The target is the DUF3859 domain-containing protein from Aliiroseovarius sp.: MLRALIFLASLMPLAALADPQVLSVQSGFLCNVIDSGTELAEDTLEGHTDLMDAHMLRVIPTSIAPAAKGIHIGVVLQRDPAYTSPIRAVTTHPPMGPEGVTQQSFFTNQTPDGLIGVGWEFEFAYEMLPGDWSISLYDGDVLLHRAQFTVVPPALFPQDISICDGGPELLS
The first baseline is a nanobody, numbered sequentially along the chain shown: QVQLQESGGGLVQAGGSLRLSCAASGSISKDDLLTWYRQAPGKQREWVATMSSSSRKGYASSVEGRFTLSRDNAKNTVYLQMNSLKPEDTAVYYCNLATWTDPYWGQGTQVTVSS

Co-folded model of the target and the binder:
């Protein structure tokens, strides 16, 4: 008497996979930031955003960052260049400014070969907010990537903050 | 790779104390930071305190002087001692391990401070 045992594989829910248009992504400190202009950005506290040359960026991987002047955190994403729809960058951060804004966004540029560079520079004292930060990239309603950062007071950062040889130094 | 388990939450009257624990399993680097966050209903997750591997400690201004971090390296556990609790401290408290690559999160422990 032969009994066939049917093995039902337990299908655990798969974690959300990266969108197929994303070929690679790095997030961390942005080094070699080359300013290439300014665009209006109504959904930001300053009303504009600075453009970066995405091909010149060097990424030092991290999810920990000091809230120190001159530090850049961000994302460099290589998109399949067949995709040309607008990409929205969204930075989420602790309550900032007198209105307690927690989110700022703008449309980013993409190079002809599909490279996108998006960052946040800690520049002013009101921006030096320890906490949970993220930078997300969207194609319409489709999340392409979310980079998460634990931002800490500089005294708690475990490394020298002159990471790019031009960044602020940590106080010891 | 790393699993975090919070414990020690509960209901307490204003002015009371609780001690939260965050037990870590797995490999932890010397550069990793153990951080406590909290999230009250309808609010964004808020940084509370961070412990570095060198035992430096930092606190949000809303809790400094009332909350104290400590660690037991033998148990791979960080503690948050919460004194002089206020109704505003009511939240889910999350343990987070911040690393160079990916953060790790616990599932949270509820702290409720009644007036």
């Amino acid at each position: 008497m032969l009994r066939a045992l049917i093995f039902l594989a337990s299908l655990m829910p798969l974690a959300a996979l990266a969108d197929p248009q994303v070929l690679s992504v790095q997030s961390g400190f942005l080094c070699n930031v080359i300013d290439s202009g300014t665009e209006l950005a109504e959904d930001t506290l300053e009303g504009h955003t600075d453009l970066m040359d995405a091909h010149m960026l060097r990424v030092i991987p991290t999810s920990i960052a000091p809230a120190a002047k001159g530090i850049h955190i961000g994302v460099v994403l290589q998109r399949d260049p067949a995709y040309t729809s607008p990409i929205r960058a969204v930075t989420t951060h602790p309550p900032m400014g007198p209105e307690g804004v927690t989110q700022q966004s703008f449309f980013t540029n993409q190079t002809p070969d599909g490279l996108i560079g998006v960052g946040w520079e800690f520049e002013f004292a009101y921006e030096m907010l320890p906490g949970d930060w993220s930078i997300s990239l969207y194609d319409g309603d489709v999340l392409l990537h979310r980079a998460q950062f634990t931002v800490v007071p500089p005294a708690l950062f475990p490394q020298d903050i002159s990471i790019c040889d031009g960044g602020p130094e940590l106080l010891s | 790779q790393v699993q975090l388990q919070e414990s020690g939450g509960g209901l307490v009257q204003a002015g009371g104390s609780l001690r939260l624990s965050c037990a870590a399993s797995g490999s932890i680097s010397k550069d990793d930071l153990l951080t406590w966050y909290r999230q009250a209903p309808g609010k964004q997750r808020e940084w509370v305190a961070t412990m570095s591997s060198s035992s430096r400690k930092g606190y949000a201004s809303s809790v400094e002087g009332r909350f104290t971090l400590s660690r037991d390296n033998a148990k791979n556990t960080v503690y948050l001692q919460m004194n002089s609790l206020k109704p505003e401290d009511t939240a889910v408290y999350y343990c987070n391990l911040a690393t160079w690559t990916d953060p790790y999160w616990g599932q949270g422990t509820q702290v409720t401070v009644s007036s």

No laboratory binding data stand behind what follows: the structures are modelled, and every effect on binding is a prediction.

## Gly58→Gln in CDR2

What happens when Gly58 of the binder, which has no side chain, is given the long, polar one of Gln?

In the baseline, Gly58 only grazes the target's Leu156. The substitution is predicted to impair binding severely, so Gly58 stays. The model finds no reliable placement for the new design, so Gln58's own contacts are unknown. A likely reason is size: there may be little room for a side chain here.

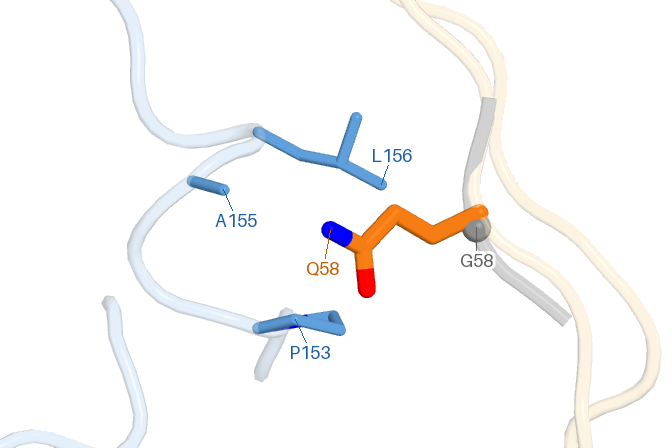
Close-up of Gly58→Gln, with the old side chain in gray, the new one in orange and the target's Pro153, Ala155 and Leu156 in blue. Dashes in these pictures mark polar contacts in a single prediction; the text counts only contacts that most of the models share.

## Asp31→Glu in CDR1

Does it matter if Asp31 becomes Glu, which carries the same negative charge on a longer side chain?

Asp31 rests against the target's Pro158 and hydrogen-bonds to its Gln159. With Glu the design is predicted to bind more weakly, and the baseline is unchanged. Again the model offers no dependable pose, so the fate of that hydrogen bond cannot be read. Since the charge is the same, the extra length is the likelier cause.

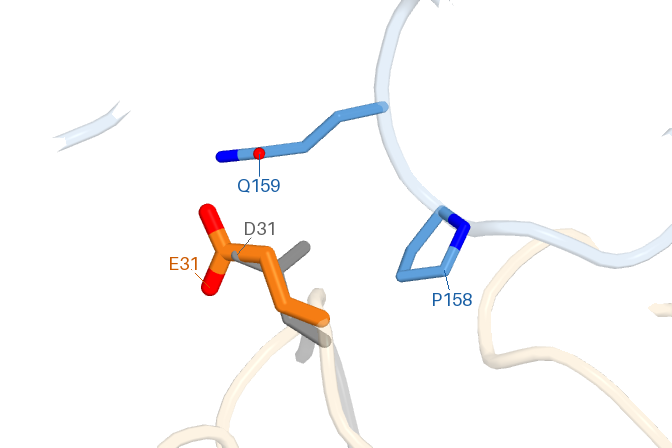
Close-up of Asp31→Glu, with the target's Pro158 and Gln159.

## Arg56→Leu with Asp102→Tyr

Can two charged binder residues give way together, Arg56 in CDR2 to greasy Leu and Asp102 in CDR3 to aromatic Tyr?

Arg56 hydrogen-bonds to the backbone of the target's Ala155, while Asp102 makes slight contact with Ser63. Predicted affinity stays about where it was, and neither substitution is kept. Leu56 has only light contact with Ala155 and Leu156, and Tyr102 touches Ser63 as lightly as Asp102 did. The Arg56 hydrogen bond may therefore be worth little, although a gain at one position could be hiding a loss at the other.

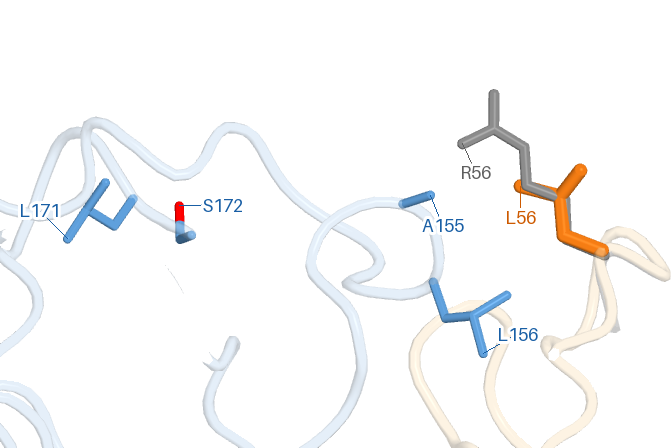
Close-up of Arg56→Leu, with the target's Ala155, Leu156, Leu171 and Ser172.

## Gly58→Asn in CDR2

If Gln is a long side chain for position 58, how does the shorter Asn fare there?

The starting point is the same Gly58, lightly touching the target's Leu156. The design is predicted to bind far more weakly, and Gly58 remains in the baseline. No trustworthy pose emerges, so the new contacts stay unknown. Asn is shorter than Gln but still much bulkier than Gly, which fits the idea that space is limited.

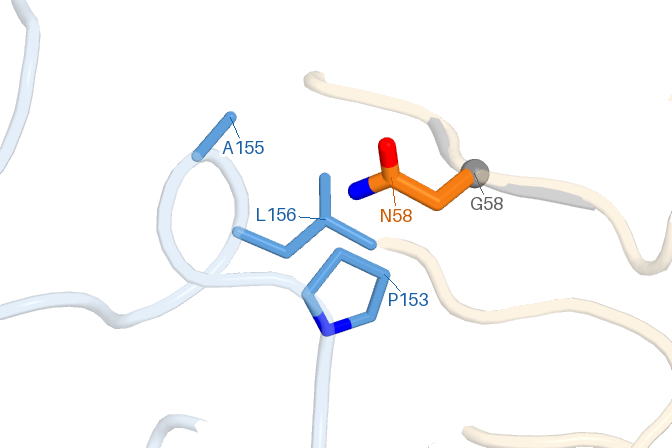
Close-up of Gly58→Asn, laid onto the earlier design's pose, with the target's Pro153, Ala155 and Leu156.

## Gly58→Trp with Thr99→Ile

What if position 58 receives a large aromatic ring, Trp, while Thr99 in CDR3 becomes the nonpolar Ile?

Gly58 brushes Leu156, and Thr99 makes a hydrogen bond through its own backbone to the target's Ser63. Together the substitutions are expected to hurt binding badly, and both are dropped. The model is unsure how this design would sit, so neither new side chain can be assigned contacts. Trp58 adds the most bulk yet at that position, but the pair cannot show how much of the loss belongs to Ile99.

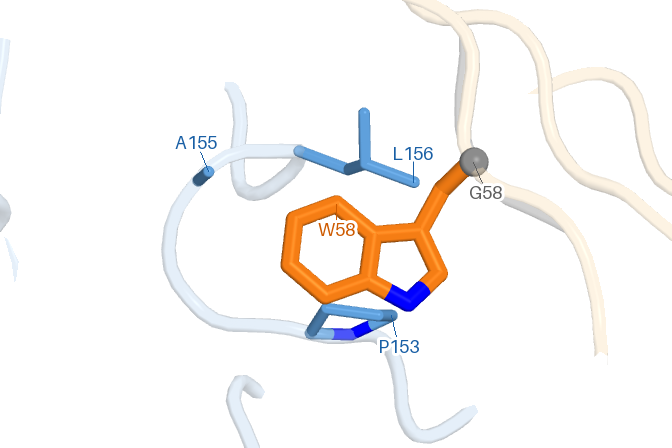
Close-up of Gly58→Trp, laid onto the earlier design's pose, with the target's Pro153, Ala155 and Leu156.

## Ser52→Asn with Trp100→Arg

How does the design respond when Ser52 in CDR2 becomes the larger, polar Asn and Trp100 in CDR3 trades its aromatic ring for the positive charge of Arg?

Ser52 just reaches the target's Leu156. Trp100 lies against Phe29, Thr62, Phe157 and Gln159, and its backbone bonds to that of Ser63. The new design is predicted to bind more tightly, and both substitutions enter the baseline.

Asn52 lightly touches Ala155 and Leu156. Arg100 keeps the backbone bond to Ser63 and leans on Ile161. Nearby, the binder's Lys30 gains a salt bridge with the target's Asp160, whereas Asp31 loses its bond to Gln159 and now sits on Ile161, with its negative charge close to that of Asp160. Added positive charge probably suits this acidic spot, though the two substitutions are not separated.

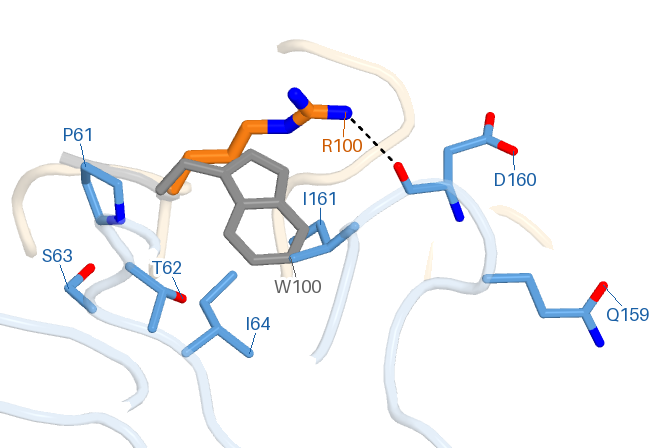
Close-up of Trp100→Arg, with the target's Pro61, Thr62, Ser63, Ile64, Gln159, Asp160 and Ile161.

## Gly58→Gln on the new baseline

Does Gln at position 58 behave differently now that Asn52 and Arg100 are in place?

Gly58 still has only slight contact with Leu156. The substitution is predicted to impair binding, and Gly58 is retained. This time there is a pose to inspect, and in it Gln58 lies against the target's Pro153 and Leu156. More contact has not brought more predicted affinity, perhaps because a polar side chain gains little from two nonpolar neighbors.

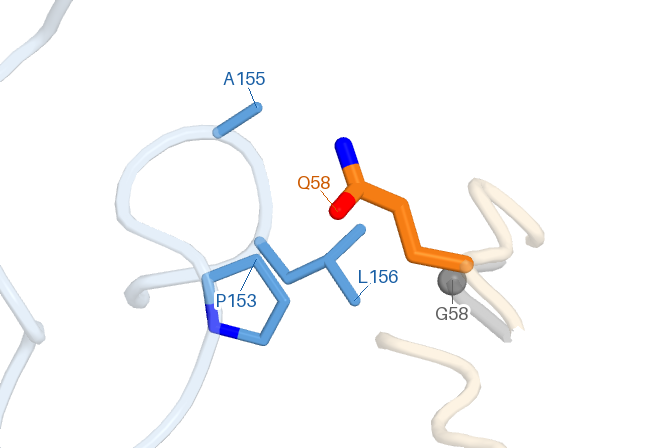
Close-up of Gly58→Gln on the new baseline, with the target's Pro153, Ala155 and Leu156.

## Arg56→Lys in CDR2

Is Arg56 needed as Arg, or will Lys, another positively charged side chain, serve as well?

Arg56 hydrogen-bonds to the backbone of the target's Ala155. Swapping it leaves predicted affinity essentially level, so the baseline keeps Arg. Lys56 has only faint contact with Ala155 and Leu156, and the hydrogen bond is gone. The retained charge may compensate, or the bond may simply contribute little.

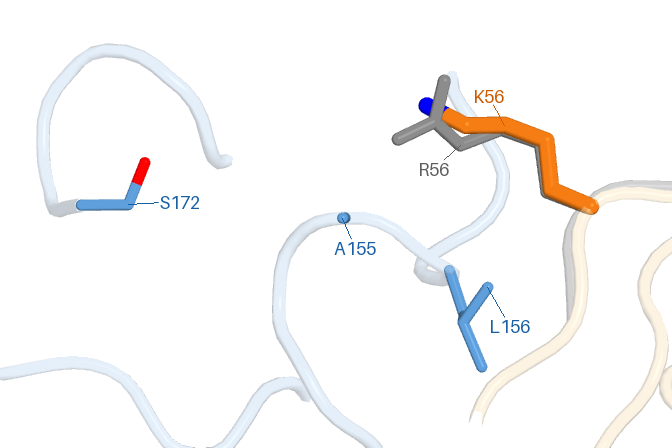
Close-up of Arg56→Lys, with the target's Ala155, Leu156 and Ser172.

## Thr50→Arg in CDR2

What follows from replacing the small Thr50 with the long, charged Arg?

Thr50 sits against the target's Leu156. Predicted affinity falls steeply with Arg, and Thr50 stays. The model does not settle on a pose, so any new contacts are a matter of guesswork. A plausible reason is that a large charged group is a poor partner for nonpolar Leu156, where a small side chain fitted.

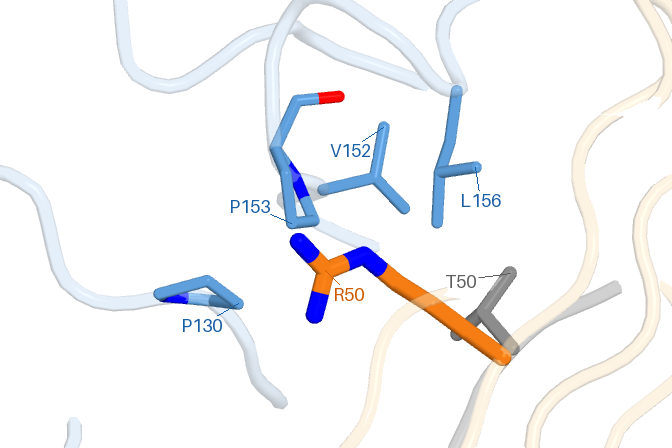
Close-up of Thr50→Arg, laid onto the earlier design's pose, with the target's Pro130, Val152, Pro153 and Leu156.

## Asn96→Ser in CDR3

Asn96 is polar and so is Ser, only smaller; does the trim change anything?

Asn96 makes no more than marginal contact with the target's Thr150. The substitution is predicted to improve binding, and Ser96 joins the baseline. Ser96 itself has no lasting contact with the target, while the binder's Thr101 gains a backbone hydrogen bond to Ser63. The smaller side chain may let the loop settle better, but the contacts do not establish this.

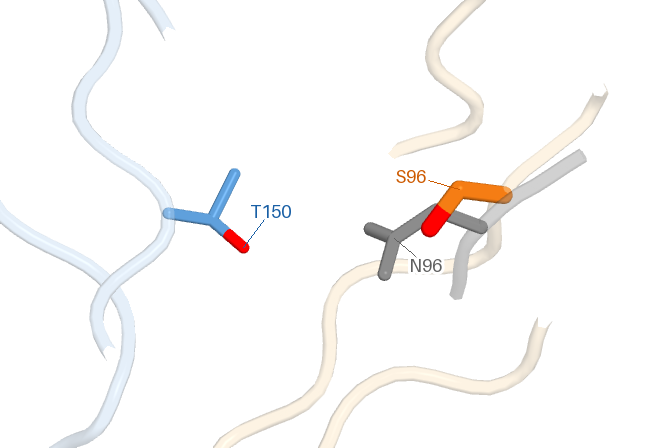
Close-up of Asn96→Ser, with the target's Thr150.

## Arg56→Lys on the Ser96 baseline

With Ser96 in place, does exchanging Arg56 for Lys read any differently?

Arg56 now lightly touches the target's Ala155, Leu156 and Leu171. The design is predicted to bind about as well as before, and Arg56 is kept. Lys56 rests on Leu156. Elsewhere the binder's Tyr37 gains contact with Asp132, while Gln44 loses a hydrogen bond to Thr102. The like charge of the two side chains is a reasonable explanation for so little change.

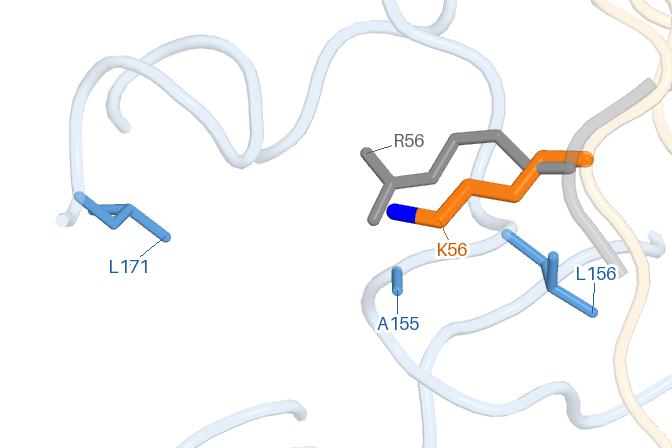
Close-up of Arg56→Lys on the Ser96 baseline, with the target's Ala155, Leu156 and Leu171.

## Leu33→Val in CDR1

Leu33 is nonpolar; what does the slightly smaller, still nonpolar Val do in its place?

Leu33 nestles against the target's Ile64, Val152 and Pro158. With Val the design is predicted to bind more tightly, and the substitution is carried forward. Val33 keeps Ile64 and Pro158 but gives up Val152. Around it, Tyr37 gains contact with Asp132, and the backbone bond to Ser63 passes from Thr101 to Asp102. Asp31 leaves Pro158, and Gln44 loses its bond to Thr102. Val preserves the nonpolar match, but these mixed changes do not explain why it should be better than Leu.

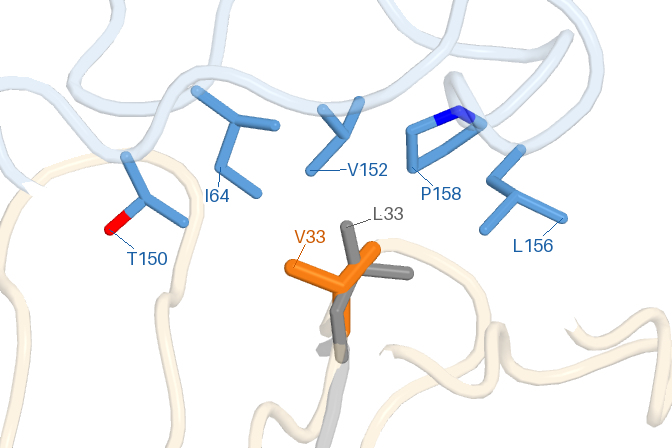
Close-up of Leu33→Val, with the target's Ile64, Thr150, Val152, Leu156 and Pro158.

## Thr99→Ile in CDR3

What does Thr99→Ile do when it is made alone?

Thr99 bonds through its backbone to the target's Ser63. The substitution is expected to hurt binding greatly, and Thr99 remains. Yet Ile99 keeps that backbone bond, and hydrogen bonds even appear from Gln44 to Thr102 and from Arg56 to the backbone of Ala155. The listed contacts therefore do not account for the loss; the missing polar hydroxyl of Thr is one possible cause.

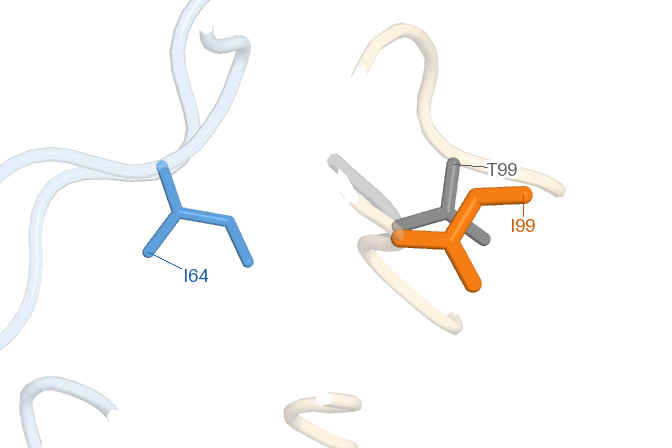
Close-up of Thr99→Ile, with the target's Ile64.

## Asp31→Tyr in CDR1

Asp31 now places its negative charge near the target's Asp160; what if it becomes the uncharged, aromatic Tyr?

Asp31 also rests on Ile161. Predicted affinity barely moves, and the baseline keeps Asp31. Tyr31 finds no stable contact with the target. Instead the binder's Asp32 moves in against Ile64 and Ile161, bringing a negative charge back near Asp160, while Lys30 loses its salt bridge there and Ala98 its contact with Thr150. The relief expected from removing one like charge is probably cancelled by these shifts.

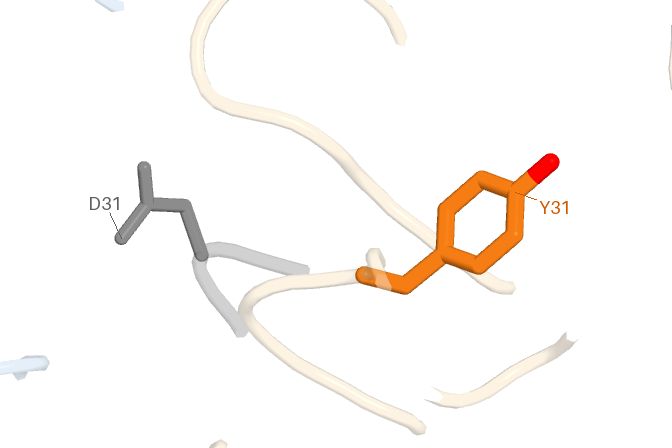
Close-up of Asp31→Tyr, with the old binder laid onto the new pose and no target residue close enough to be drawn.

## Arg56→Tyr with Pro103→Met

Can bigger side chains at two positions, Tyr for Arg56 in CDR2 and Met for Pro103 in CDR3, win more from the surface?

Arg56 lies along the target's Ala155, and Pro103 lightly meets Ser63, Gln148 and Thr150. The pair is predicted to bind far more weakly, and neither substitution is kept. Tyr56 sits on Leu156, and Met103 presses against Gln148, Phe149 and Thr150. Contact grows at position 103 while predicted affinity drops. Nonpolar Met may suit polar Gln148 and Thr150 poorly, but the blame cannot be divided between the two.

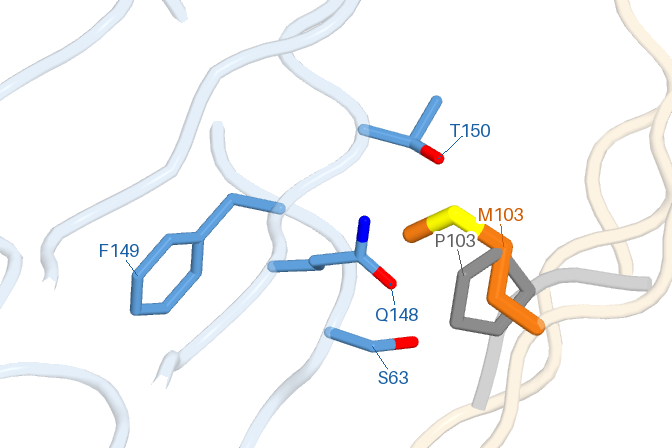
Close-up of Pro103→Met, with the target's Ser63, Gln148, Phe149 and Thr150.

## Gly58→Leu in CDR2

The target residues near position 58 are largely nonpolar; does a nonpolar side chain, Leu, suit them?

Gly58 again has just a light touch on Leu156. The design is predicted to bind far more weakly, and Gly58 holds its place. Leu58 does lie against both Pro153 and Leu156, so matching polarity is not enough. Bulk remains the explanation that fits every side chain tried here.

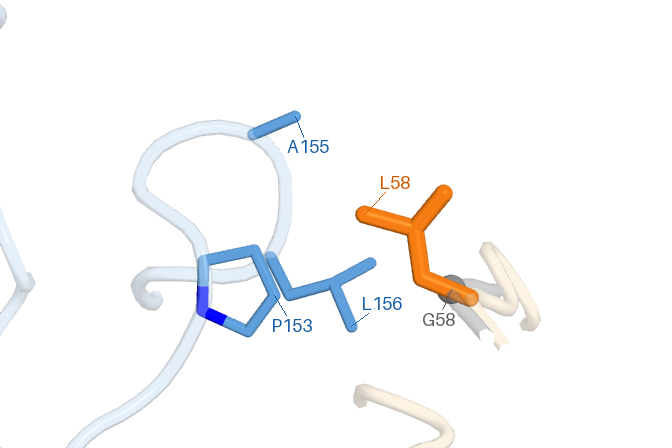
Close-up of Gly58→Leu, with the target's Pro153, Ala155 and Leu156.

## Thr50→Asn with Thr99→Gly

What becomes of the design when Thr50 turns into the more polar Asn and Thr99 loses its side chain altogether as Gly?

Thr50 rests on the target's Leu156, and Thr99 supplies its backbone bond to Ser63. Together the substitutions are predicted to weaken binding greatly, and the baseline stands. No pose is clear enough to show what Asn50 or Gly99 touches. Gly99, like Ile99, lacks the Thr hydroxyl, which may matter, but Asn50 could be equally responsible.

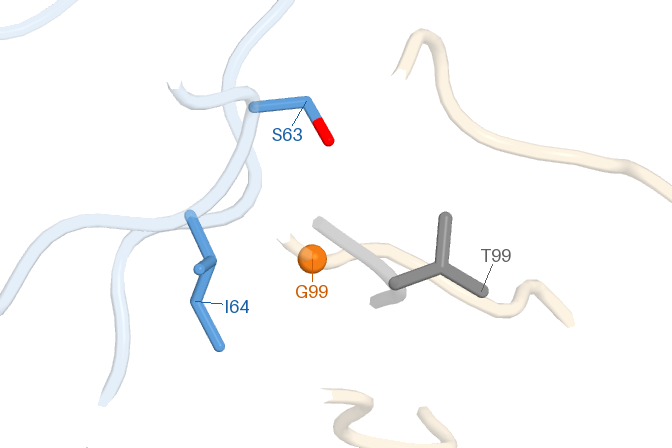
Close-up of Thr99→Gly, with the target's Ser63 and Ile64.

## The overall best

Which design comes out ahead? It is the baseline carrying Leu33→Val, Ser52→Asn, Asn96→Ser and Trp100→Arg, and it is predicted to bind far more tightly than the starting nanobody.

Its sequence: QVQLQESGGGLVQAGGSLRLSCAASGSISKDDVLTWYRQAPGKQREWVATMNSSSRKGYASSVEGRFTLSRDNAKNTVYLQMNSLKPEDTAVYYCSLATRTDPYWGQGTQVTVSS

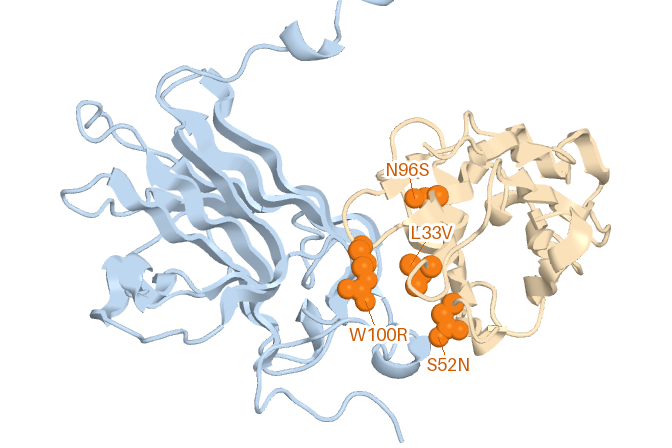
The whole final complex, with the target in pale blue, the binder in pale orange and the side chains that differ from the start as orange spheres.

## What this target wants from a binder

Which positions carry the interface, and what should each one hold?

The predictions favor a compact, nonpolar residue at 33, where Val faces Ile64 and Pro158, and the small Thr at 50, against Leu156. Arg at 50 is strongly disfavored; Asn was tried only alongside Gly99. Position 58 should stay Gly: Gln, Asn and Leu all lower predicted affinity, as does Trp in its pair, even where they add contacts.

In CDR3, Thr99 is best kept. Ile alone costs much, and Gly appears only in a losing pair. Thr99, Arg100 and Asp102 all bond through their backbones to Ser63. Arg100 also bonds to the backbone of Asp160 and rests on Ile161, while Lys30 forms a salt bridge with Asp160, so positive charge seems welcome here. Arg100 arrived together with Asn52, which bonds to the backbone of Leu156, so their shares are unknown. Ser is favored over Asn at 96, for reasons the contacts leave open.

Position 56 is forgiving: Lys matches Arg, and Leu, tested with Tyr102, makes no difference. Tyr56 with Met103 is best avoided as a pair. At 31, Glu was worse in the starting design, while Tyr was neutral later.

The framework also contributes in the model. Arg45 forms a salt bridge with Asp132, Trp47 covers Pro130, Gly131 and Pro153, and Tyr37 lies on Gly131 and Asp132. None of these was varied, so their importance is only inferred. Above all, the predictions favor fit over added contact.